User: The target is a TetR/AcrR family transcriptional regulator from Alphaproteobacteria.

Target sequence: MPEAKRTERGRPRGFDRDAALERAMRLFWRQTYEGTSLADLTAAMGINAPSLYAAFGSKDALFREAVAHYAAHYGTEIWRALCDIPTIDAAVEEFLAATARSYSTPGDPAGCMIVLGTQHADGESDPVRCELRARRRAGLDLIADRLSRAVADGELPSGFDVAGAAAFLLSVQTGMSVLARDGAGRAALEAAARGGLLGWCGLRRLNS

Starting minibinder: GLDVEPFEGIEESEDFFKKAHSLLRKEYAKASKGDEGKLAEMDEAFEAFMADKYPSLEDQYDQFMKLYNYFKKYIEENQ

Folding the sequences together gives this model.
């Protein structure tokens, strides 16, 4: 048993890459990119720095791979609800409800890695901040695309403010992420989701 | 040259790693146009290597070369 632990931690090859990536992703999700040292990563992943570099490249390459892993496996029900539920009102309702559940899942860090995974700084060439900014922009675009589809289908009027409504819905989701990280429980997130749904209904009325 | 030769003994190994890191760092600084973030990352990686434990000098050398060759590749691609 002691040799197996020592071998797993210091093993130069033959480690479970997917498990190591998951552990790195969860550490970045909890601590941010900037708050996570190489020593933190090697300890959590159970590999040494040479093995980390051989398998993943740099810390920022590992982070970007971790973000992709997060996006593929966490919070996916939120975006499926938005895209796949046939009526826009039901899609918005479930988008908000699934957000509340996803951001308060027991055993997971609270909130969203895409929102919380790096420091937010103005005007930056930092690849990891640019990566998360691009993914947040993609979330906005997905909401706008779904609303545009509802316009094209006749569920929303042709003059409906798609951009404004998408910005509103993303703002609610983003705020829920921060609230969750700051210790708000599921009930508080569900209350925010209900408020967001009422706001959505209001946006529908203003554009009818 | 960035080619390096194997060492003998523990004391020679530490001196070898420090010298190799220093030589590589100079070329890495040129290739990255003095990017302080890239230099800091390189230094952190080699410091983590130096602080770790290895089953043998041969294993330690092999692990060092993984890091060395990673950064050397960047230099070659950015010449």
């Amino acid at each position: 048993m002691p040799e197996a632990k020592r071998t797993e931690r210091g093993r130069p090859r033959g480690f479970d890459r997917d498990a190591a990536l998951e552990r790195a992703m969860r550490l970045f999700w909890r601590q941010t990119y900037e708050g996570t040292s190489l020593a933190d990563l090697t300890a959590a992943m159970g590999i040494n720095a040479p093995s980390l570099y051989a398998a993943f490249g740099s810390k920022d390459a590992l982070f970007r791979e971790a973000v992709a892993h997060y996006a593929a496996h966490y919070g996916t029900e939120i975006w499926r609800a938005l895209c796949d539920i046939p009526t826009i009102d039901a899609a918005v309702e479930e988008f908000l409800a699934a957000t509340a559940r996803s951001y308060s899942t027991p055993g997971d860090p609270a909130g969203c890695m895409i929102v919380l995974g790096t420091q937010h700084a103005d005007g930056e060439s930092d690849p990891v901040r640019c990566e998360l900014r691009a993914r947040r922009r993609a979330g906005l675009d997905l909401i706008a695309d779904r609303l545009s589809r509802a316009v094209a289908d006749g569920e929303l009027p042709s003059g409906f403010d798609v951009a404004g409504a998408a910005a509103f819905l993303l703002s609610v989701q983003t705020g829920m992420s921060v609230l969750a990280r700051d210790g708000a429980g599921r009930a508080a997130l569900e209350a925010a989701a209900r408020g967001g749904l009422l706001g959505w209904c209001g946006l529908r009325r203003l554009n009818s | 040259g960035l080619d390096v030769e194997p060492f003998e003994g523990i004391e020679e190994s530490e001196d070898f790693f420090k010298k190799a890191h220093s030589l590589l760092r100079k070329e890495y600084a040129k290739a990255s146009k003095g990017d302080e973030g890239k230099l800091a990352e390189m230094d952190e990686a080699f410091e983590a290597f130096m602080a770790d434990k290895y089953p043998s000098l041969e294993d330690q050398y092999d692990q060092f070369m993984k890091l060395y060759n990673y950064f050397k590749k960047y230099i070659e691609e950015n010449q």

Expert: All structures and binding effects here are predictions, so experiments might show something different.

User: Does swapping the binder's Tyr54 to Thr and Leu67 to Val leave its affinity intact?

Expert: No, predicted affinity drops sharply, so the starting design remains the reference. Loop residue Tyr54 only grazes target Asn48 and Pro50, while Leu67, on helix 3, rests against target Pro50 and Tyr53. The mutant cannot be placed reliably. Valine may be too short for that hydrophobic patch, though either swap could be responsible.

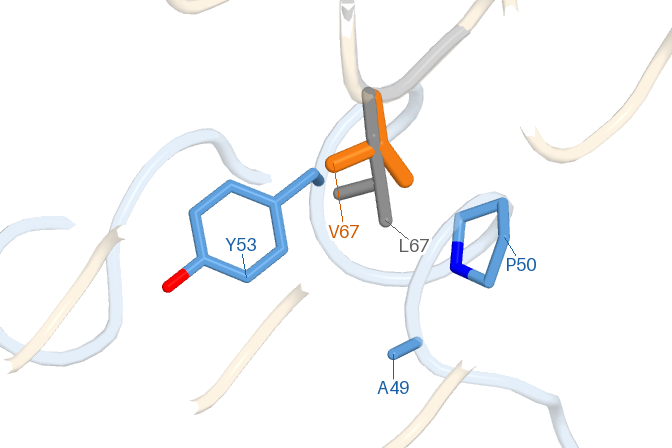
Leu67 to Val, overlaid on the earlier pose, with the old side chain gray, the new one orange, and target Ala49, Pro50 and Tyr53 blue. The close-ups each come from a single predicted structure, whose polar contacts are dashed; the discussion ignores those that don't recur across predictions.

User: Briefly, what is the expected effect of Lys38 to Ala with Asp52 to Glu?

Expert: They are expected to diminish binding, and neither is kept. In the reference, Lys38 on helix 2 has no stable partner, and loop residue Asp52 just brushes target Asn48. The mutant's placement is uncertain, and such sparse contacts do not explain the loss.

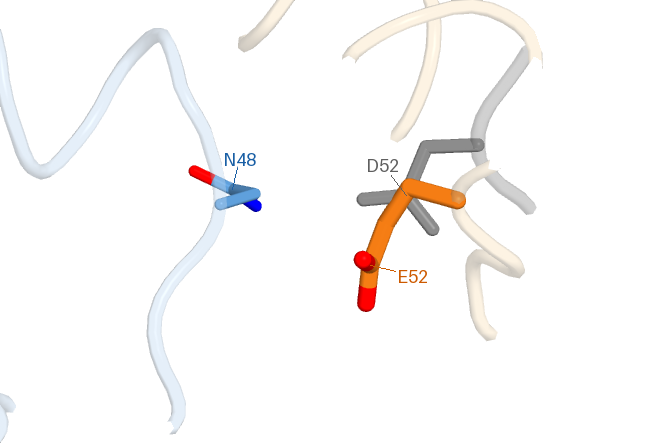
Asp52 to Glu beside target Asn48.

User: Can I order Gln63 to Leu with Tyr70 to Ala without worrying about losing binding?

Expert: Yes, predicted binding improves greatly, and this mutant becomes the reference. Both positions lie on helix 3. Leu63 meets target Pro50, as glutamine does. Tyr70 lies against target Tyr53, Gly57 and Ser58 and hydrogen-bonds to the Ser58 backbone, whereas Ala70 touches only Tyr53. The binder shifts, so removing the bulky ring may let it settle better, although the two swaps are not separated here.

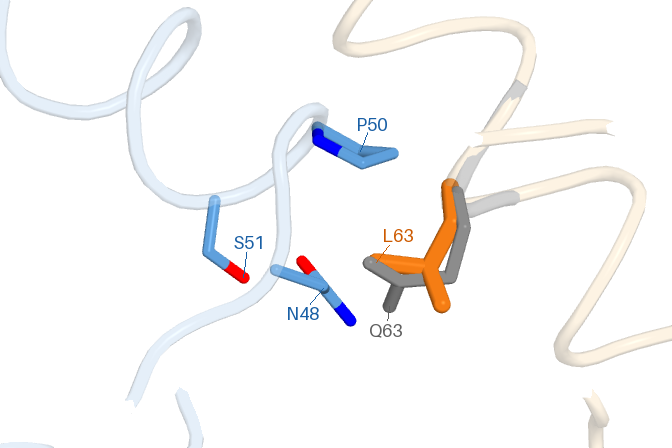
Gln63 to Leu near target Asn48, Pro50 and Ser51, with the old binder overlaid on the new pose.

User: Is binding better after Phe49 to Trp and Tyr61 to Phe, or not?

Expert: It is predicted to be much worse, so the reference stands. Phe49 on helix 2 skims target Pro50, and Tyr61 on helix 3 makes no lasting contact. No dependable binding position emerges for the mutant. The swaps might disturb the binder's own packing, but the contacts leave the cause open.

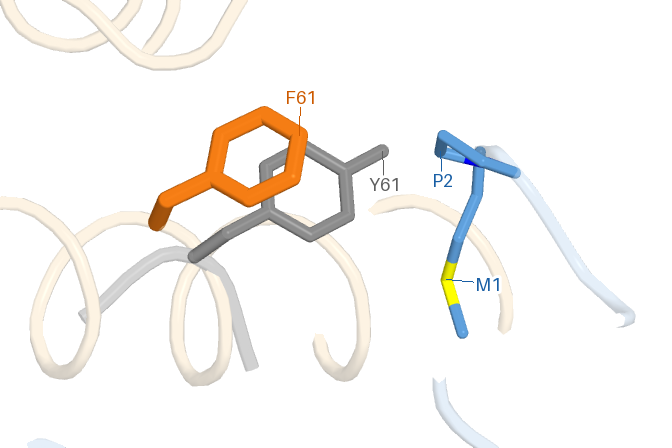
Tyr61 to Phe, overlaid on the earlier pose, with target Met1 and Pro2.

User: Does Glu41 to Leu with Glu58 to Gln strengthen binding?

Expert: No, modelled binding gets far weaker, and both swaps are dropped. Glu41 on helix 2 nestles against target Tyr53 and Lys59, hydrogen-bonding to the tyrosine and the lysine's backbone. Glu58 on helix 3 forms a salt bridge with target Arg6. Leucine cannot make those hydrogen bonds and glutamine lacks the charge, so either loss could explain why the mutant has no clear placement.

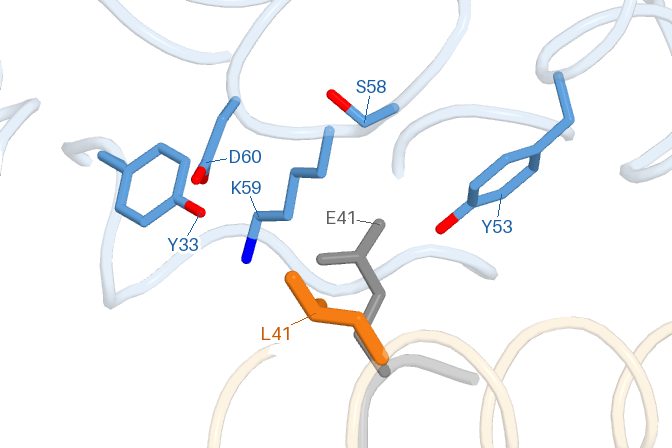
Glu41 to Leu among target Tyr33, Tyr53, Ser58, Lys59 and Asp60.

User: Consider Leu63 to Gln with Leu67 to Ile. Does that raise, lower or preserve binding?

Expert: It raises predicted binding, making this mutant the reference. The restored Gln63 still meets target Pro50. Ile67 keeps leucine's contacts with target Pro50 and Tyr53 and adds Ala49. Elsewhere, binder Glu44 gains a hydrogen bond to the backbone of target Ala39, and binder Ala70 reaches target Gly57. Isoleucine branches closer to the backbone and may fit this patch better, though Gln63 could also contribute.

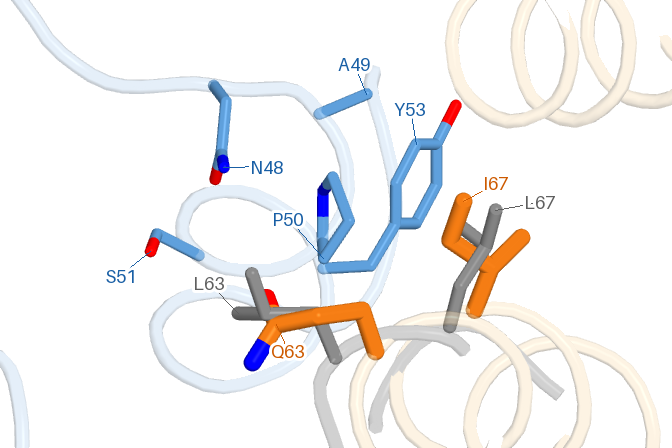
Leu67 to Ile and Leu63 to Gln with target Asn48, Ala49, Pro50, Ser51 and Tyr53.

User: Does Ala45 to Met with Lys66 to Phe leave affinity intact?

Expert: No, computed affinity falls steeply, and the reference is unchanged. Ala45 on helix 2 sits against target Tyr53, while Lys66 on helix 3 lies along target Pro50 and Ala54. The mutant has no trustworthy pose. Methionine may crowd the tyrosine, or a rigid phenyl ring may fit poorly where lysine can bend.

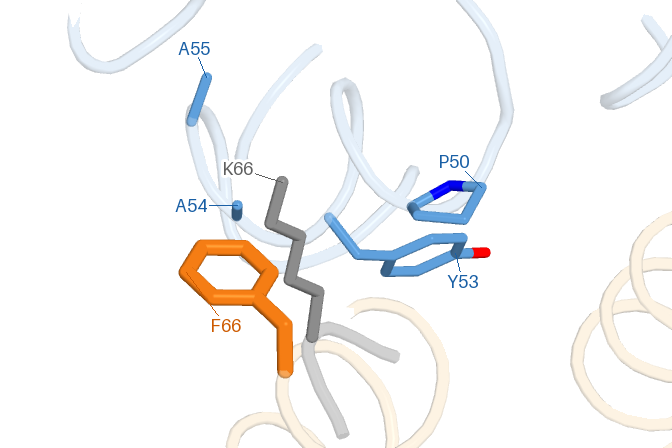
Lys66 to Phe, overlaid on the earlier pose, near target Pro50, Tyr53, Ala54 and Ala55.

User: For my report, what is the expected effect of Glu41 to Asp with Gln63 to Glu?

Expert: They are expected to diminish binding greatly, so neither carries forward. The binder shifts: position 41 loses target Tyr53 and Lys59, position 63 loses target Pro50, and Ile67 comes away from target Tyr53. Aspartate keeps the charge but may be too short for glutamate's hydrogen bonds. A new charge beside the nonpolar proline could also be costly.

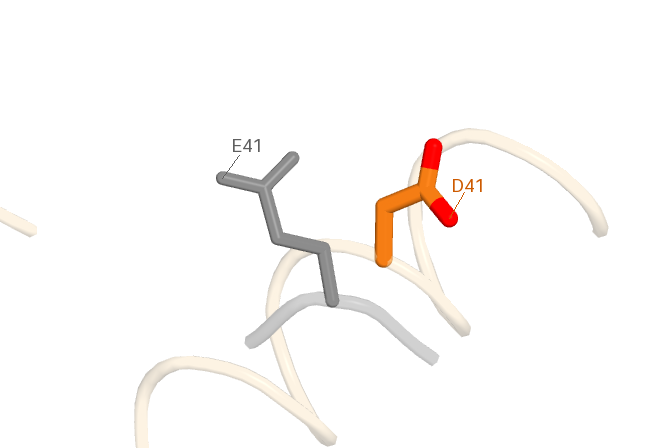
Glu41 to Asp, with the old binder overlaid on the new pose.

User: Can I order Ala45 to Ser with Phe71 to His without risking binding?

Expert: No, binding is predicted to drop a long way, so keep the reference. Ala45 and helix 3's Phe71 both press against target Tyr53, and neither replacement holds a steady contact. The binder moves, and its Glu44 loses the bond to target Ala39's backbone. Both swaps add polarity, which probably suits the tyrosine ring less well.

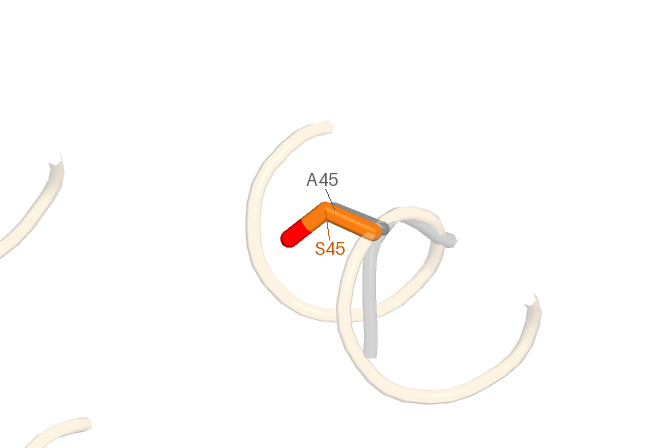
Ala45 to Ser, with the old binder superimposed on the new pose.

User: Is binding better after Ala45 to Leu and Ile67 to Leu, or not?

Expert: It is far worse in the prediction, and the reference stays. Ala45 touches target Tyr53, and Ile67 covers target Ala49, Pro50 and Tyr53, but the mutant cannot be positioned with confidence. Earlier references accommodate Leu67, so suspicion falls mainly on the extra bulk at position 45.

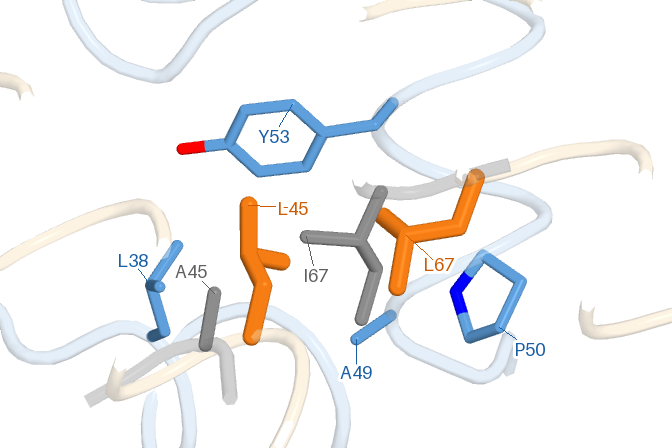
Ala45 to Leu and Ile67 to Leu with target Leu38, Ala49, Pro50 and Tyr53.

User: Does Glu41 to Gln with Ala70 to Ser strengthen binding?

Expert: No, predicted binding gets much weaker, and the mutant is set aside. Gln41 still touches target Lys59, but trades the hydrogen bonds to Tyr53 and the Lys59 backbone for one to target Tyr33. Ser70 stays against target Tyr53 and bonds to its backbone but loses Gly57, while binder Glu44 loses its bond to target Ala39. The new bonds apparently do not compensate, perhaps because charged glutamate is the better acceptor for a backbone NH.

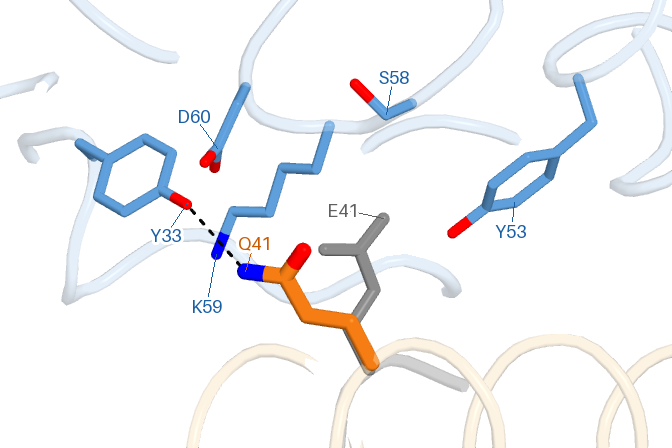
Glu41 to Gln among target Tyr33, Tyr53, Ser58, Lys59 and Asp60.

User: Consider Glu41 to Gln with Ala70 to Val. Does that raise, lower or preserve binding?

Expert: It lowers modelled binding severely, so the reference holds. The binder adopts a different pose, where neither new residue has a stable contact to replace those with target Tyr53, Gly57 and Lys59. Valine may be too bulky, but this mutant shares Gln41 with the previous one, so position 70 cannot be judged alone.

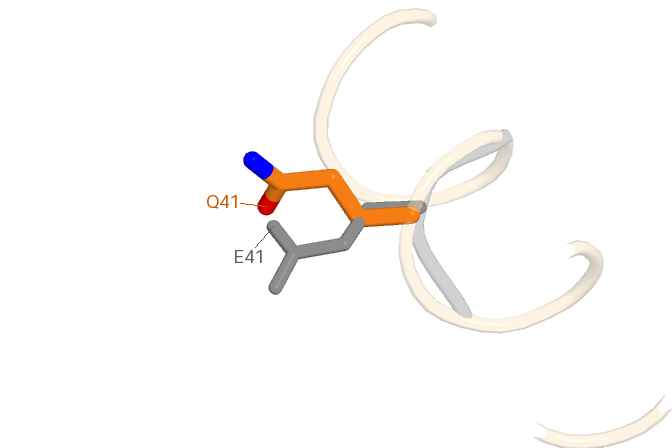
Glu41 to Gln, with the old binder overlaid on the new pose.

User: Does Ala45 to Gly with Phe71 to Met leave affinity intact?

Expert: No, expected affinity drops heavily, and neither swap is kept. Both original residues lean on target Tyr53, and the mutant finds no convincing position. Glycine removes the contacting methyl group and can loosen a helix, while methionine gives up an aromatic ring. Either could matter.

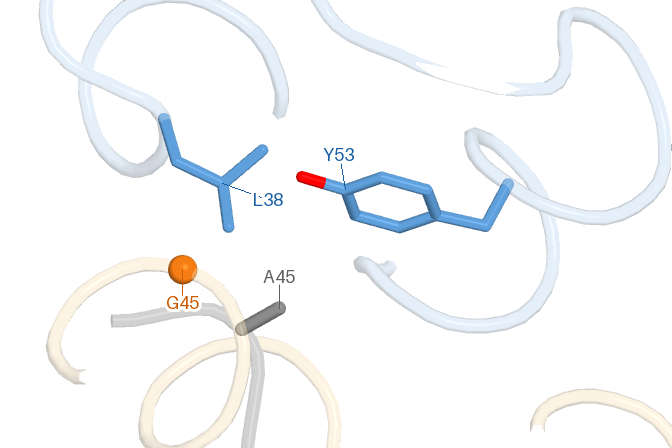
Ala45 to Gly, overlaid on the earlier pose, near target Leu38 and Tyr53.

User: In short, what is the expected effect of Asp52 to Thr with Phe71 to Leu?

Expert: A large loss of binding is expected, leaving the reference in place. Position 52 gives up its faint contact with target Asn48, and Leu71 still meets target Tyr53 in a shifted pose. Leucine may be a poor substitute for a flat ring, but these modest contact changes do not explain so large a loss.

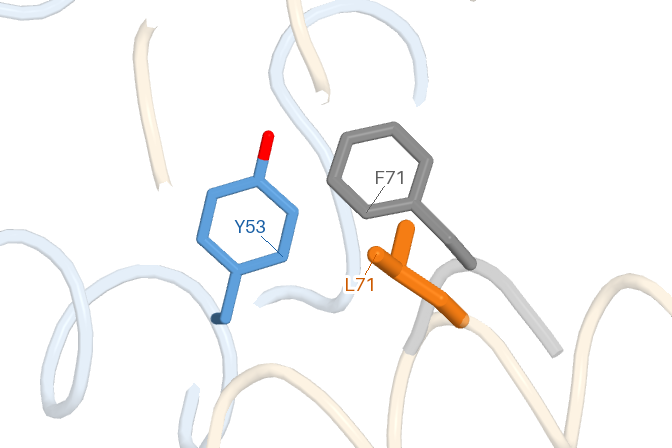
Phe71 to Leu beside target Tyr53.

User: Can I order Glu41 to Phe with Ile67 to Met without losing binding?

Expert: No, predicted binding falls far below the reference, which is retained. Met67 touches the same target residues as isoleucine. Phe41 lies against target Ser37, Leu38, Leu41 and Lys59, but cannot make glutamate's hydrogen bonds. The added packing probably fails to replace them, though flexible methionine may carry its own cost.

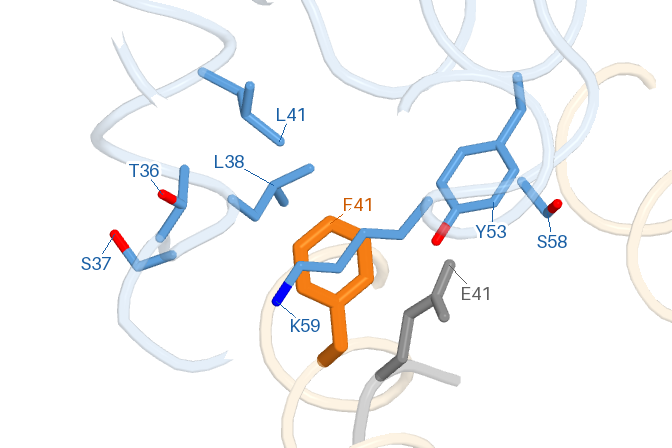
Glu41 to Phe among target residues including Ser37, Leu38, Leu41, Tyr53 and Lys59.

User: Which design is best overall?

Expert: The sixth mutant, which is predicted to bind far better than the start. Its net swaps are Leu67 to Ile and Tyr70 to Ala, so the gain does not require Leu63.

Final sequence: GLDVEPFEGIEESEDFFKKAHSLLRKEYAKASKGDEGKLAEMDEAFEAFMADKYPSLEDQYDQFMKIYNAFKKYIEENQ

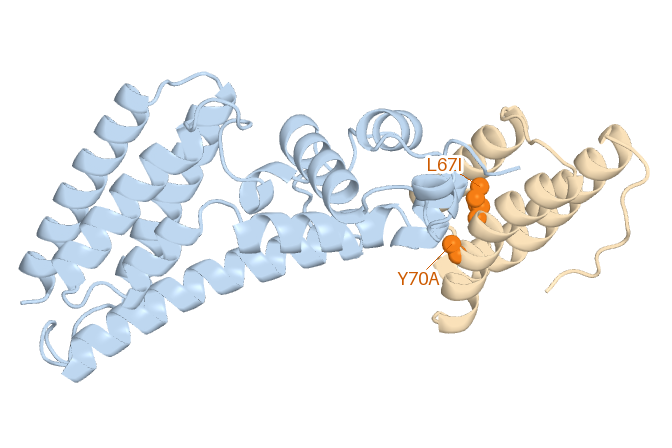
The final complex, with the target pale blue, the binder pale orange, and Leu67 to Ile and Tyr70 to Ala as orange spheres.

User: What does this target want from a binder?

Expert: The predictions favor snug, mostly nonpolar packing around target Pro50 and Tyr53. On the binder, that means small alanines at 45 and 70, branched Ile67 and aromatic Phe71, with Gln63 and Lys66 against the proline.

They also favor polar anchors on helix 2. Glu41 bonds to target Tyr53 and the Lys59 backbone. Glu44, never swapped, bonds to the backbone of target Leu38 and Ala39. In the final design, Lys38 also forms a salt bridge with target Asp60.

The predictions argue against replacing Glu41, Ala45 or Phe71, even with similar residues, and against tyrosine at binder position 70. Since every mutant pairs two swaps, these single-position preferences remain inferences.